Scientist: The target is phosphohistidine phosphatase from Anditalea andensis.

Target sequence: MFIIQQIMKKLLTILRHGEAQSLDSAPDDFSRPLSAKGRKDILRISNLIKSRNTSFDLLLKSPSKRTVETALLLLDHVSIPKVVIEDSIYESSMENLLQIIKTKSVGTSNALIIGHNPSITSLINYLTNDYHIHVQPGTMVRLEVYVGDWTHITQGSASVLEVIQ

Starting minibinder: MEREELAELFDRVRRYLSPRNRRRLERMYAIAQTNPDARKSLMAILEEIAEEAKARERRRNGRPPR

This is the structural model for those sequences.
């Protein structure tokens, strides 16, 4: 095992769910499904990451319909061995997202989280110290995290590798 | 005092790394200057790298055949 390379490489990918249908077309916010545009956008991203042979060893996601549908489209194209629903990602704070990552990403090297604004935009801003980044629906932000242990993830501890829209 | 230990270990370890990994380590080191959790994390990494380096050096300096 190349321990030096493995220790120094931690990736965190943050995806905002695809565009959802309006509140007028759903019984409540939690149950709003993806719009046609949202589905198309997520399929485009899924095909792109498949063509790059991108892999993730963990998926953390919200239980909302739009997030579940986003994950299902992605998983049709990319195999992820561990998928975890975290109820509190729905209507989360940035601080709660940070705590989820610290505790649930242990033992992984390439984690994906699918969540909601404003908390995921706030999380990206905090981790990168770049408060000009704003995440649109269906935007994937790939980060390199510069800590040896996920429990030590903190302000300014990551840099943006790529933004996929 | 702890900052001196980190700096000495950092200097010792960086010469065993590729330029890309050295740049990553320098980013981690900068974060560690102002964040105690990041400092603890970096110390653990540097100690593991130093042990790997010692092990490799002992293999290179192995005894010749009799």
């Amino acid at each position: 095992m190349f321990i030096i390379q493995q220790i120094m490489k931690k990736l965190l990918t943050i995806l905002r769910h695809g565009e959802a249908q309006s509140l007028d077309s759903a019984p409540d916010d939690f149950s709003r499904p993806l719009s046609a545009k949202g589905r198309k956008d997520i399929l485009r991203i899924s095909n792109l990451i498949k063509s790059r042979n991108t892999s993730f060893d963990l998926l953390l996601k919200s239980p909302s319909k739009r997030t579940v549908e986003t994950a299902l489209l992605l998983l049709d194209h990319v195999s992820i061995p561990k998928v975890v629903i975290e109820d509190s990602i729905y209507e989360s704070s940035m601080e709660n997202l940070l705590q989820i990552i610290k505790t649930k990403s242990v033992g992984t090297s390439n984690a994906l989280i699918i969540g909601h604004n404003p908390s995921i935009t706030s999380l990206i801003n905090y981790l990168t110290n770049d408060y000009h980044i704003h995440v649109q629906p269906g935007t994937m932000v790939r980060l390199e995290v510069y800590v040896g242990d996920w429990t030590h993830i903190t302000q300014g501890s990551a840099s943006v590798l790529e933004v996929i829209q | 005092m702890e900052r001196e230990e980190l700096a000495e270990l950092f200097d010792r370890v960086r010469r065993y790394l590729s330029p890309r990994n050295r740049r990553r380590l320098e980013r981690m080191y900068a974060i560690a200057q102002t964040n105690p959790d990041a400092r603890k994390s970096l110390m653990a990494i540097l100690e593991e790298i130093a042990e790997e380096a010692k092990a490799r050096e002992r293999r290179r300096n192995g005894r010749p055949p009799r």

Colleague: All structures and binding outcomes here are computed from modelled interfaces, not measured.

Scientist: Would Asn35Asp, in a binder loop, strengthen how the binder grips the target?

Colleague: Asn35 has no dependable contacts, because the starting design has no settled position on the target. And no, the mutation is predicted to weaken the grip. The placement stays uncertain, so contacts can't explain why.

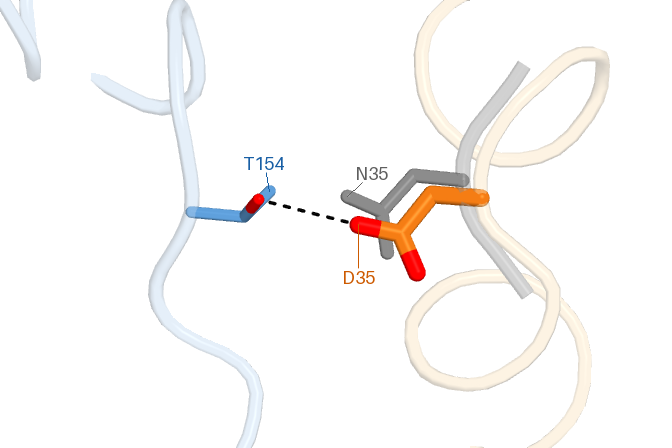
Close-up of Asn35Asp with target Thr154, showing the old side chain in gray, the new one in orange and the target in blue. Throughout, dashed lines are the polar contacts of just the one model drawn; some don't hold up in repeat predictions, and the text doesn't count them.

Scientist: True or false: compared with the incumbent, our best design so far, Asn21Asp in binder helix 2 changes binding very little.

Colleague: Asn21 has no reliable partner either, and the prediction says true. Swapping its amide for a negative charge leaves the docking unresolved.

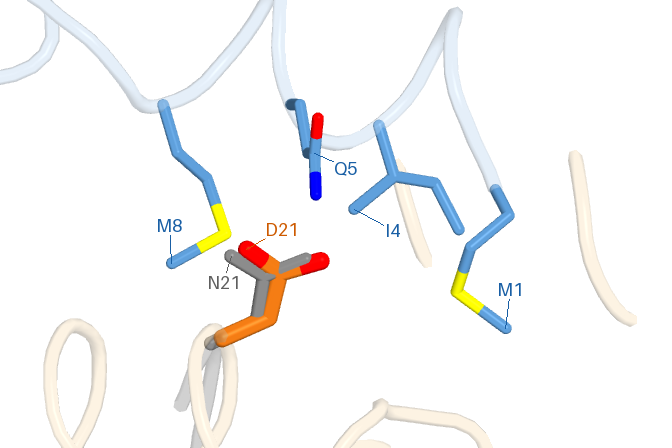
Asn21Asp with target Met1, Ile4, Gln5 and Met8.

Scientist: Is Asp37Ile, in binder helix 3, a neutral change as far as binding goes?

Colleague: Asp37's contacts are uncertain. Yes, the mutation is computed to be neutral. Isoleucine rests against target His152, but that contact apparently adds too little, and the starting design stays.

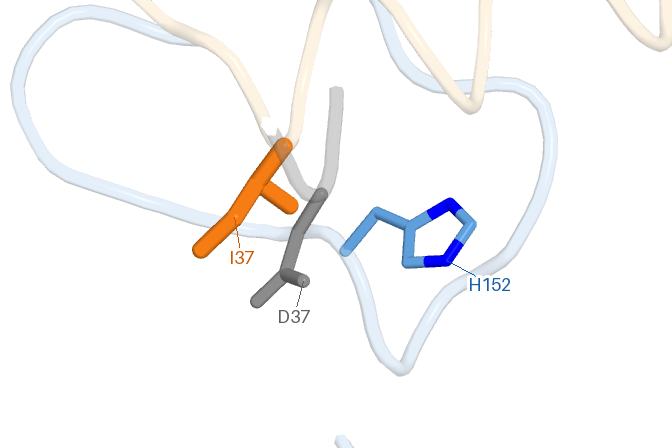
Asp37Ile with target His152.

Scientist: Is Glu48Trp, further along that helix, likely to be harmful?

Colleague: Glu48 can't be placed reliably against the target. No, the predicted effect is neutral. Tryptophan offers a broad aromatic surface, yet the binder still finds no clear seat.

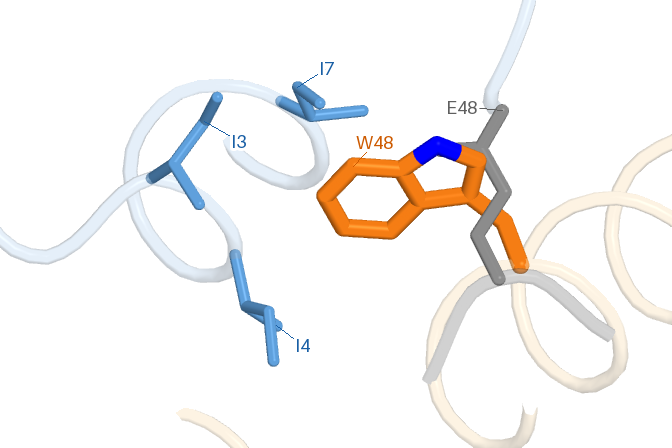
Glu48Trp with target Ile3, Ile4 and Ile7.

Scientist: Is the Ser41Asn variant, also in helix 3, a weaker or stronger partner?

Colleague: Ser41 has no established contacts. The variant appears weaker in the predictions, and with its docking still in doubt, I can't say why the larger amide does worse.

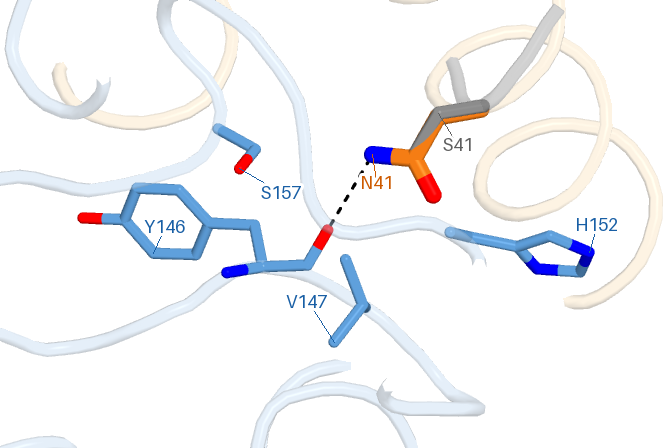
Ser41Asn with target Tyr146, Val147, His152 and Ser157, the old binder overlaid on the new pose.

Scientist: True or false: with Ile49Tyr in helix 3, the binder no longer binds as well as the incumbent.

Colleague: What Ile49 touches is unclear at this stage. False; it is expected to bind about as well. The aromatic ring doesn't settle the binder's position, and the incumbent is unchanged.

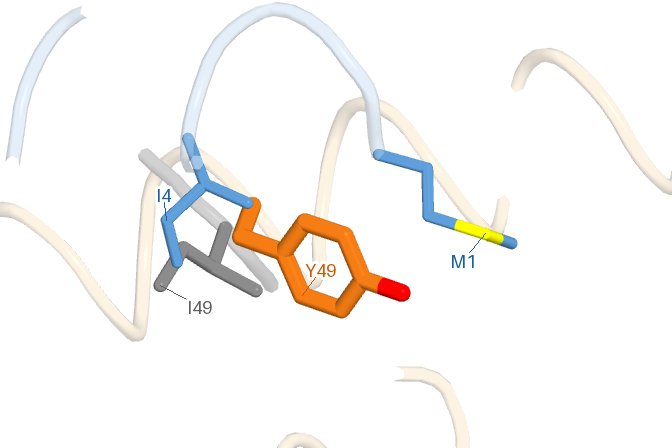
Ile49Tyr with target Met1 and Ile4.

Scientist: Back to binder Ser41, with its undefined contacts. Would Ser41Asp strengthen the grip?

Colleague: Yes, it strengthens predicted binding and is carried forward. Asp41 meets a target loop, hydrogen bonding to the backbone of Gly148 and Asp149 and to His152, while lying against Gly148 and His152. A carboxylate is a good acceptor for backbone NH groups and histidine. Since the similarly sized asparagine does worse than serine, the charged group probably matters more than the added reach.

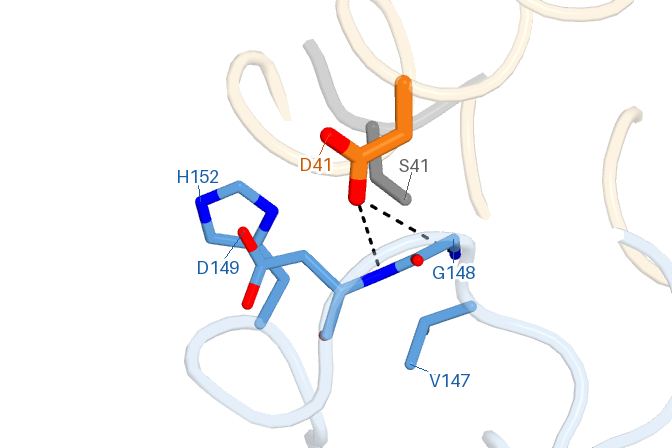
Ser41Asp with target Val147, Gly148, Asp149 and His152.

Scientist: True or false: on this new incumbent, Arg24Tyr in helix 2 changes binding very little.

Colleague: Arg24 touches target Met8, Glu144 and Tyr146. It forms a salt bridge with Glu144, but also sits near the target's positive Lys9. False; modelled binding improves, and Tyr24 joins the incumbent.

The tyrosine lies against target Ile7, Lys9, Glu144 and Tyr146 and hydrogen bonds to the backbone of Val145, in a strand. Ring packing and relief from charge repulsion plausibly outweigh the lost salt bridge. The binder also shifts, which may contribute. Its Tyr16 gains packing and a backbone hydrogen bond with target Ile3, and its Ser18 meets target Phe2, while some contacts go, including the bond from binder Asp41 to target Asp149.

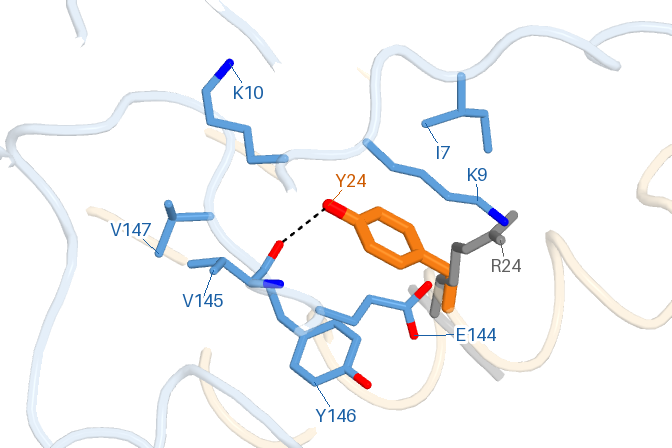
Arg24Tyr with target Ile7, Lys9, Lys10, Glu144, Val145, Tyr146 and Val147.

Scientist: Is Arg27Glu, a turn along helix 2, a neutral change?

Colleague: Arg27 leans on target Tyr146 and hydrogen bonds to both it and target Ser159. No, the mutation is predicted to be detrimental. Glutamate still touches Tyr146 but makes neither bond, and binder Asn21 loses its hydrogen bond to the backbone of target Ile4. The lost bonds or the reversed charge could be responsible.

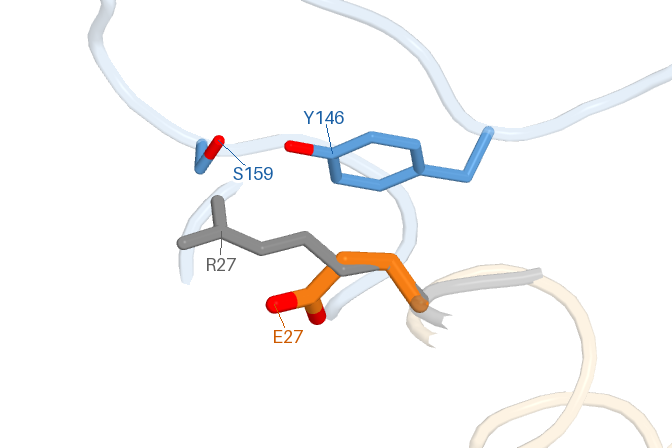
Arg27Glu with target Tyr146 and Ser159.

Scientist: Is Arg27Ile, replacing that same partner of target Tyr146 and Ser159, likely to be harmful?

Colleague: Yes, likely harmful, according to the prediction. Isoleucine keeps contact with the target's ring, but the same hydrogen bonds disappear. As isoleucine is uncharged, the trouble at this position seems to go beyond introducing an acid.

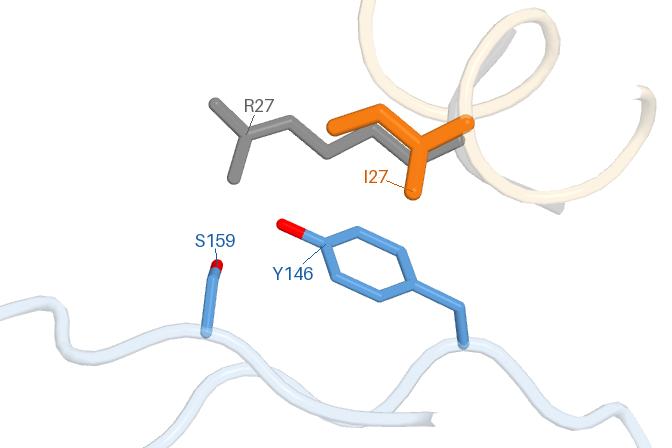
Arg27Ile with target Tyr146 and Ser159.

Scientist: Leucine generally suits a helix better than isoleucine. Starting from the same arginine contacts, is the Arg27Leu variant a weaker or stronger partner?

Colleague: Far weaker, it appears from the modelling. Leucine also touches target Tyr146 and gives up the same bonds, so the contacts don't explain the steeper fall. Hydrophobic contact alone seems insufficient here, and Arg27 stays.

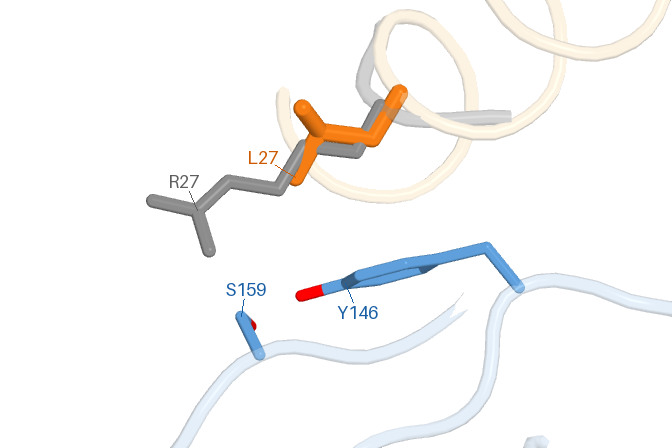
Arg27Leu with target Tyr146 and Ser159.

Scientist: True or false: with Leu25Trp in helix 2, the binder no longer binds as well as the incumbent.

Colleague: Leu25 sits against target Ile7. True, it is computed to bind less well. Tryptophan still reaches Ile7, but binder Tyr16 moves its backbone bond from target Ile3 to Ile4, and binder Ser18 leaves target Phe2. The bulky ring may disturb how the target's N-terminal segment lies against the binder.

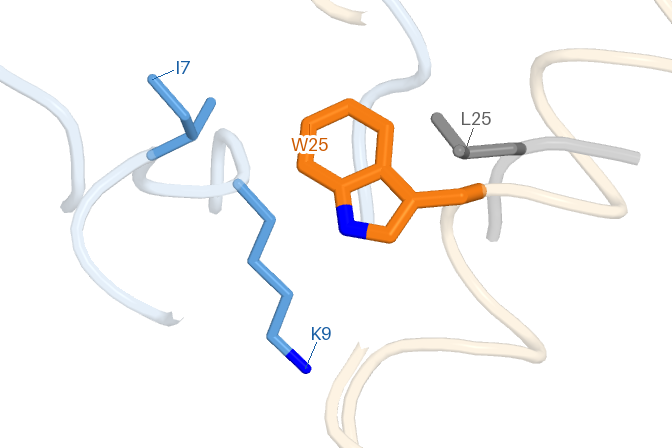
Leu25Trp with target Ile7 and Lys9.

Scientist: Would Arg20Ile, near the start of helix 2, strengthen the grip?

Colleague: Arg20 holds its positive charge close to target Lys9. No, predicted binding stays roughly where it is, and the mutation isn't kept. Isoleucine removes the like-charge pairing but only grazes Lys9, while binder Asn21 and Ile49 lose contact with target Ile4. These effects may cancel, or the repulsion may be mild to begin with.

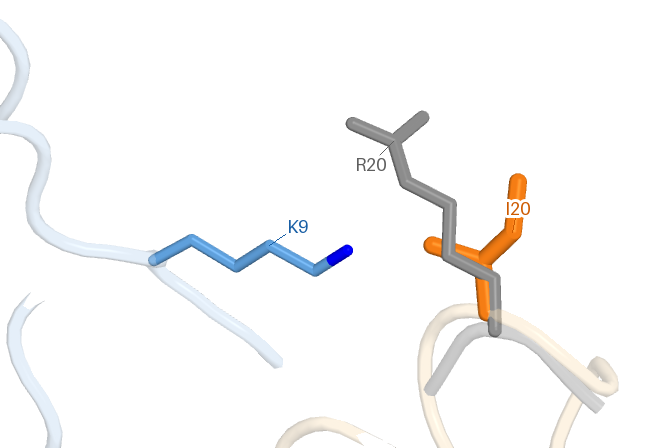
Arg20Ile with target Lys9.

Scientist: True or false: compared with the incumbent, Ala38Asn in helix 3 changes binding very little.

Colleague: Ala38 makes no consistent contact with the target. False; predicted binding improves greatly, and this variant becomes the incumbent. Asn38 hydrogen bonds to the backbone of target His152, which alanine's methyl group cannot do. Binder Tyr24 also gains packing against target Val145.

Some contacts are given up. Binder Asp41 loses its bond to target Gly148 and its packing against His152, and binder Asn21 loses its bond to target Ile4. The likely benefit is a new polar anchor on the His152 loop, one helical turn from Asp41.

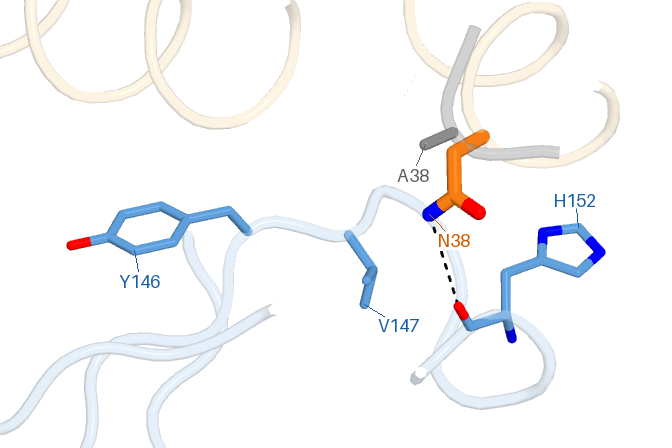
Ala38Asn with target Tyr146, Val147 and His152.

Scientist: On that background, is Arg27Lys a neutral change?

Colleague: Arg27 still lies on target Tyr146 and bonds to it and Ser159. Yes, the prediction is neutral, so arginine remains. Lysine keeps the packing without either hydrogen bond, which suggests those bonds are dispensable. A long, positively charged side chain may be what glutamate, isoleucine and leucine fail to supply, although those variants lack Asn38, so the comparison is imperfect.

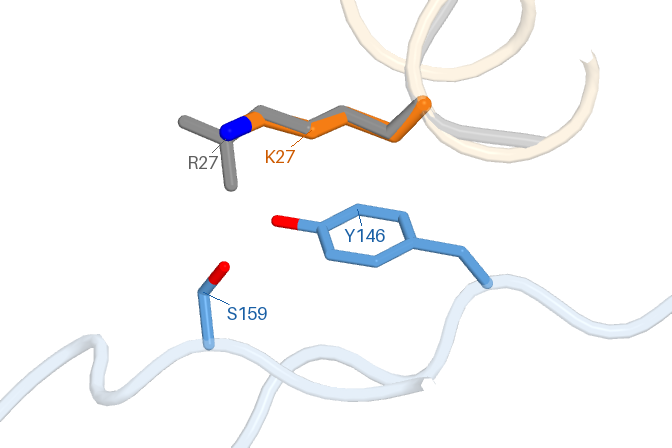
Arg27Lys with target Tyr146 and Ser159.

Scientist: Is Tyr16Trp, in binder helix 1, likely to be harmful?

Colleague: Tyr16 rests on target Ile3, and their backbones share a hydrogen bond. No, it is expected to be neutral, and it isn't adopted. Tryptophan meets target Ile4 instead, while binder Glu48 and Ile49 pick up Ile3. Binder Asn21 regains its bond to Ile4, and binder Pro19 leaves target Phe2. It looks like an even trade.

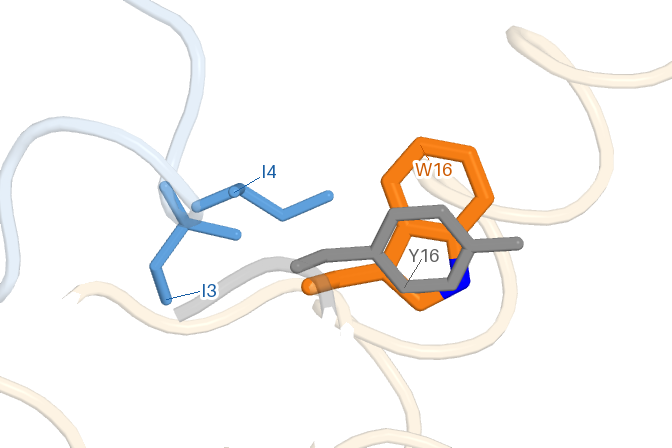
Tyr16Trp with target Ile3 and Ile4.

Scientist: Is the Glu52Leu variant, in helix 3, a weaker or stronger partner?

Colleague: Glu52 touches target Ile3. Apparently neither, by the computed result, so the incumbent stands. Leucine touches the same residue, and binder Arg56 gains a hydrogen bond to the backbone of target Phe2. Glutamate's methylene groups may already provide what packing is useful there.

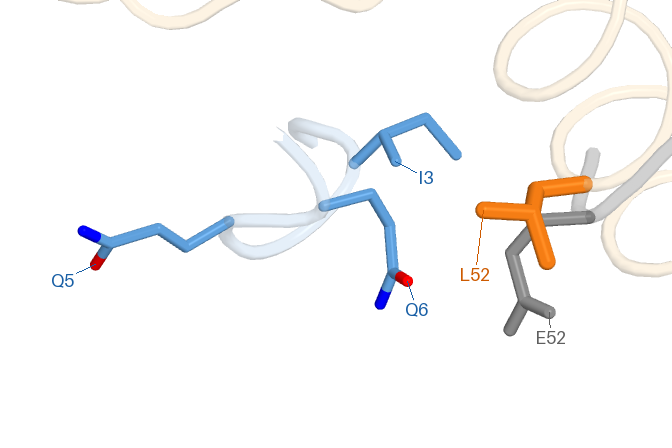
Glu52Leu with target Ile3, Gln5 and Gln6.

Scientist: True or false: with Ile31Ala in helix 2, the binder no longer binds as well as the incumbent.

Colleague: Ile31 fits against target Tyr146 and Ser157. True, it is predicted to bind less well. Alanine only brushes Tyr146, and binder Tyr24 loses its packing with target Val145. Isoleucine's bulk probably fills space beside the target's ring and helps keep the helix seated.

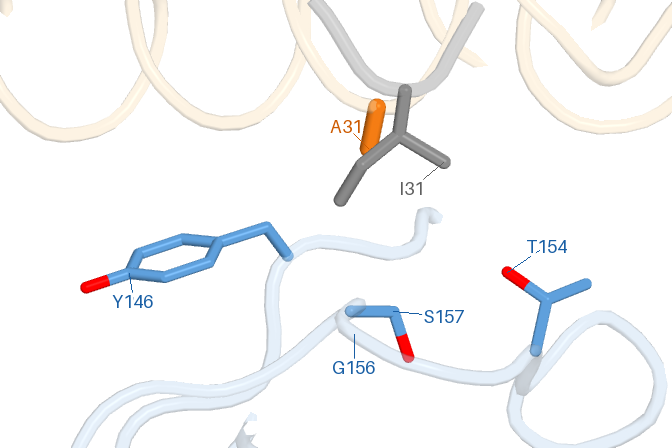
Ile31Ala with target Tyr146, Thr154, Gly156 and Ser157.

Scientist: Would Arg56Ile, in helix 3, strengthen the grip?

Colleague: Arg56 makes only glancing contact with target Ile3. No, modelled binding stays about the same. Isoleucine just skims target Ile4, and nearby contacts reshuffle, with binder Tyr16 moving from target Ile3 to Ile4 and binder Glu48 reaching Ile3. The position seems too peripheral for this swap to matter.

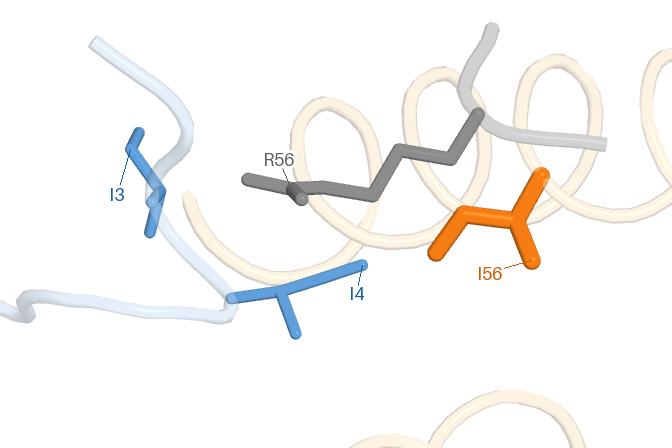
Arg56Ile with target Ile3 and Ile4.

Scientist: Which design comes out best overall?

Colleague: The one carrying Arg24Tyr, Ala38Asn and Ser41Asp. It is predicted to bind far better than the starting design, and its interface is modelled with confidence.

Final sequence: MEREELAELFDRVRRYLSPRNRRYLERMYAIAQTNPDNRKDLMAILEEIAEEAKARERRRNGRPPR

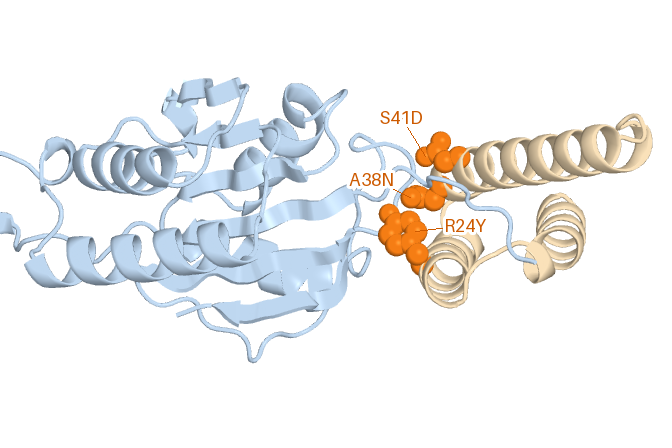
The whole final complex, with the target in pale blue, the binder in pale orange and the side chains from Arg24Tyr, Ala38Asn and Ser41Asp as orange spheres.

Scientist: So what does this target want from a binder?

Colleague: The predictions favor two neighboring holds. At the target loop from Gly148 to His152, they favor short hydrogen-bonding side chains on binder helix 3: asparagine at 38 for the His152 backbone, and aspartate at 41 to bond with His152 and sit against Gly148.

Around target Tyr146 and the adjoining strand, they favor close packing from binder helix 2. That means a tyrosine at 24, which in the final model bonds to the backbone of target Lys10 and Val145, a long positive side chain at 27, and isoleucine's hydrophobic bulk at 31. Binder Met28 also covers target Tyr146 and Val147, though no variant tests it. Around target Phe2 to Ile4, contacts rearrange readily, and the mutations at binder positions 16, 52 and 56 bring no predicted gain.

The predictions argue against glutamate, isoleucine and especially leucine at binder position 27, against enlarging Leu25 to tryptophan, and against trimming Ile31 to alanine. With less structural support, they also disfavor aspartate at 35 and asparagine at 41.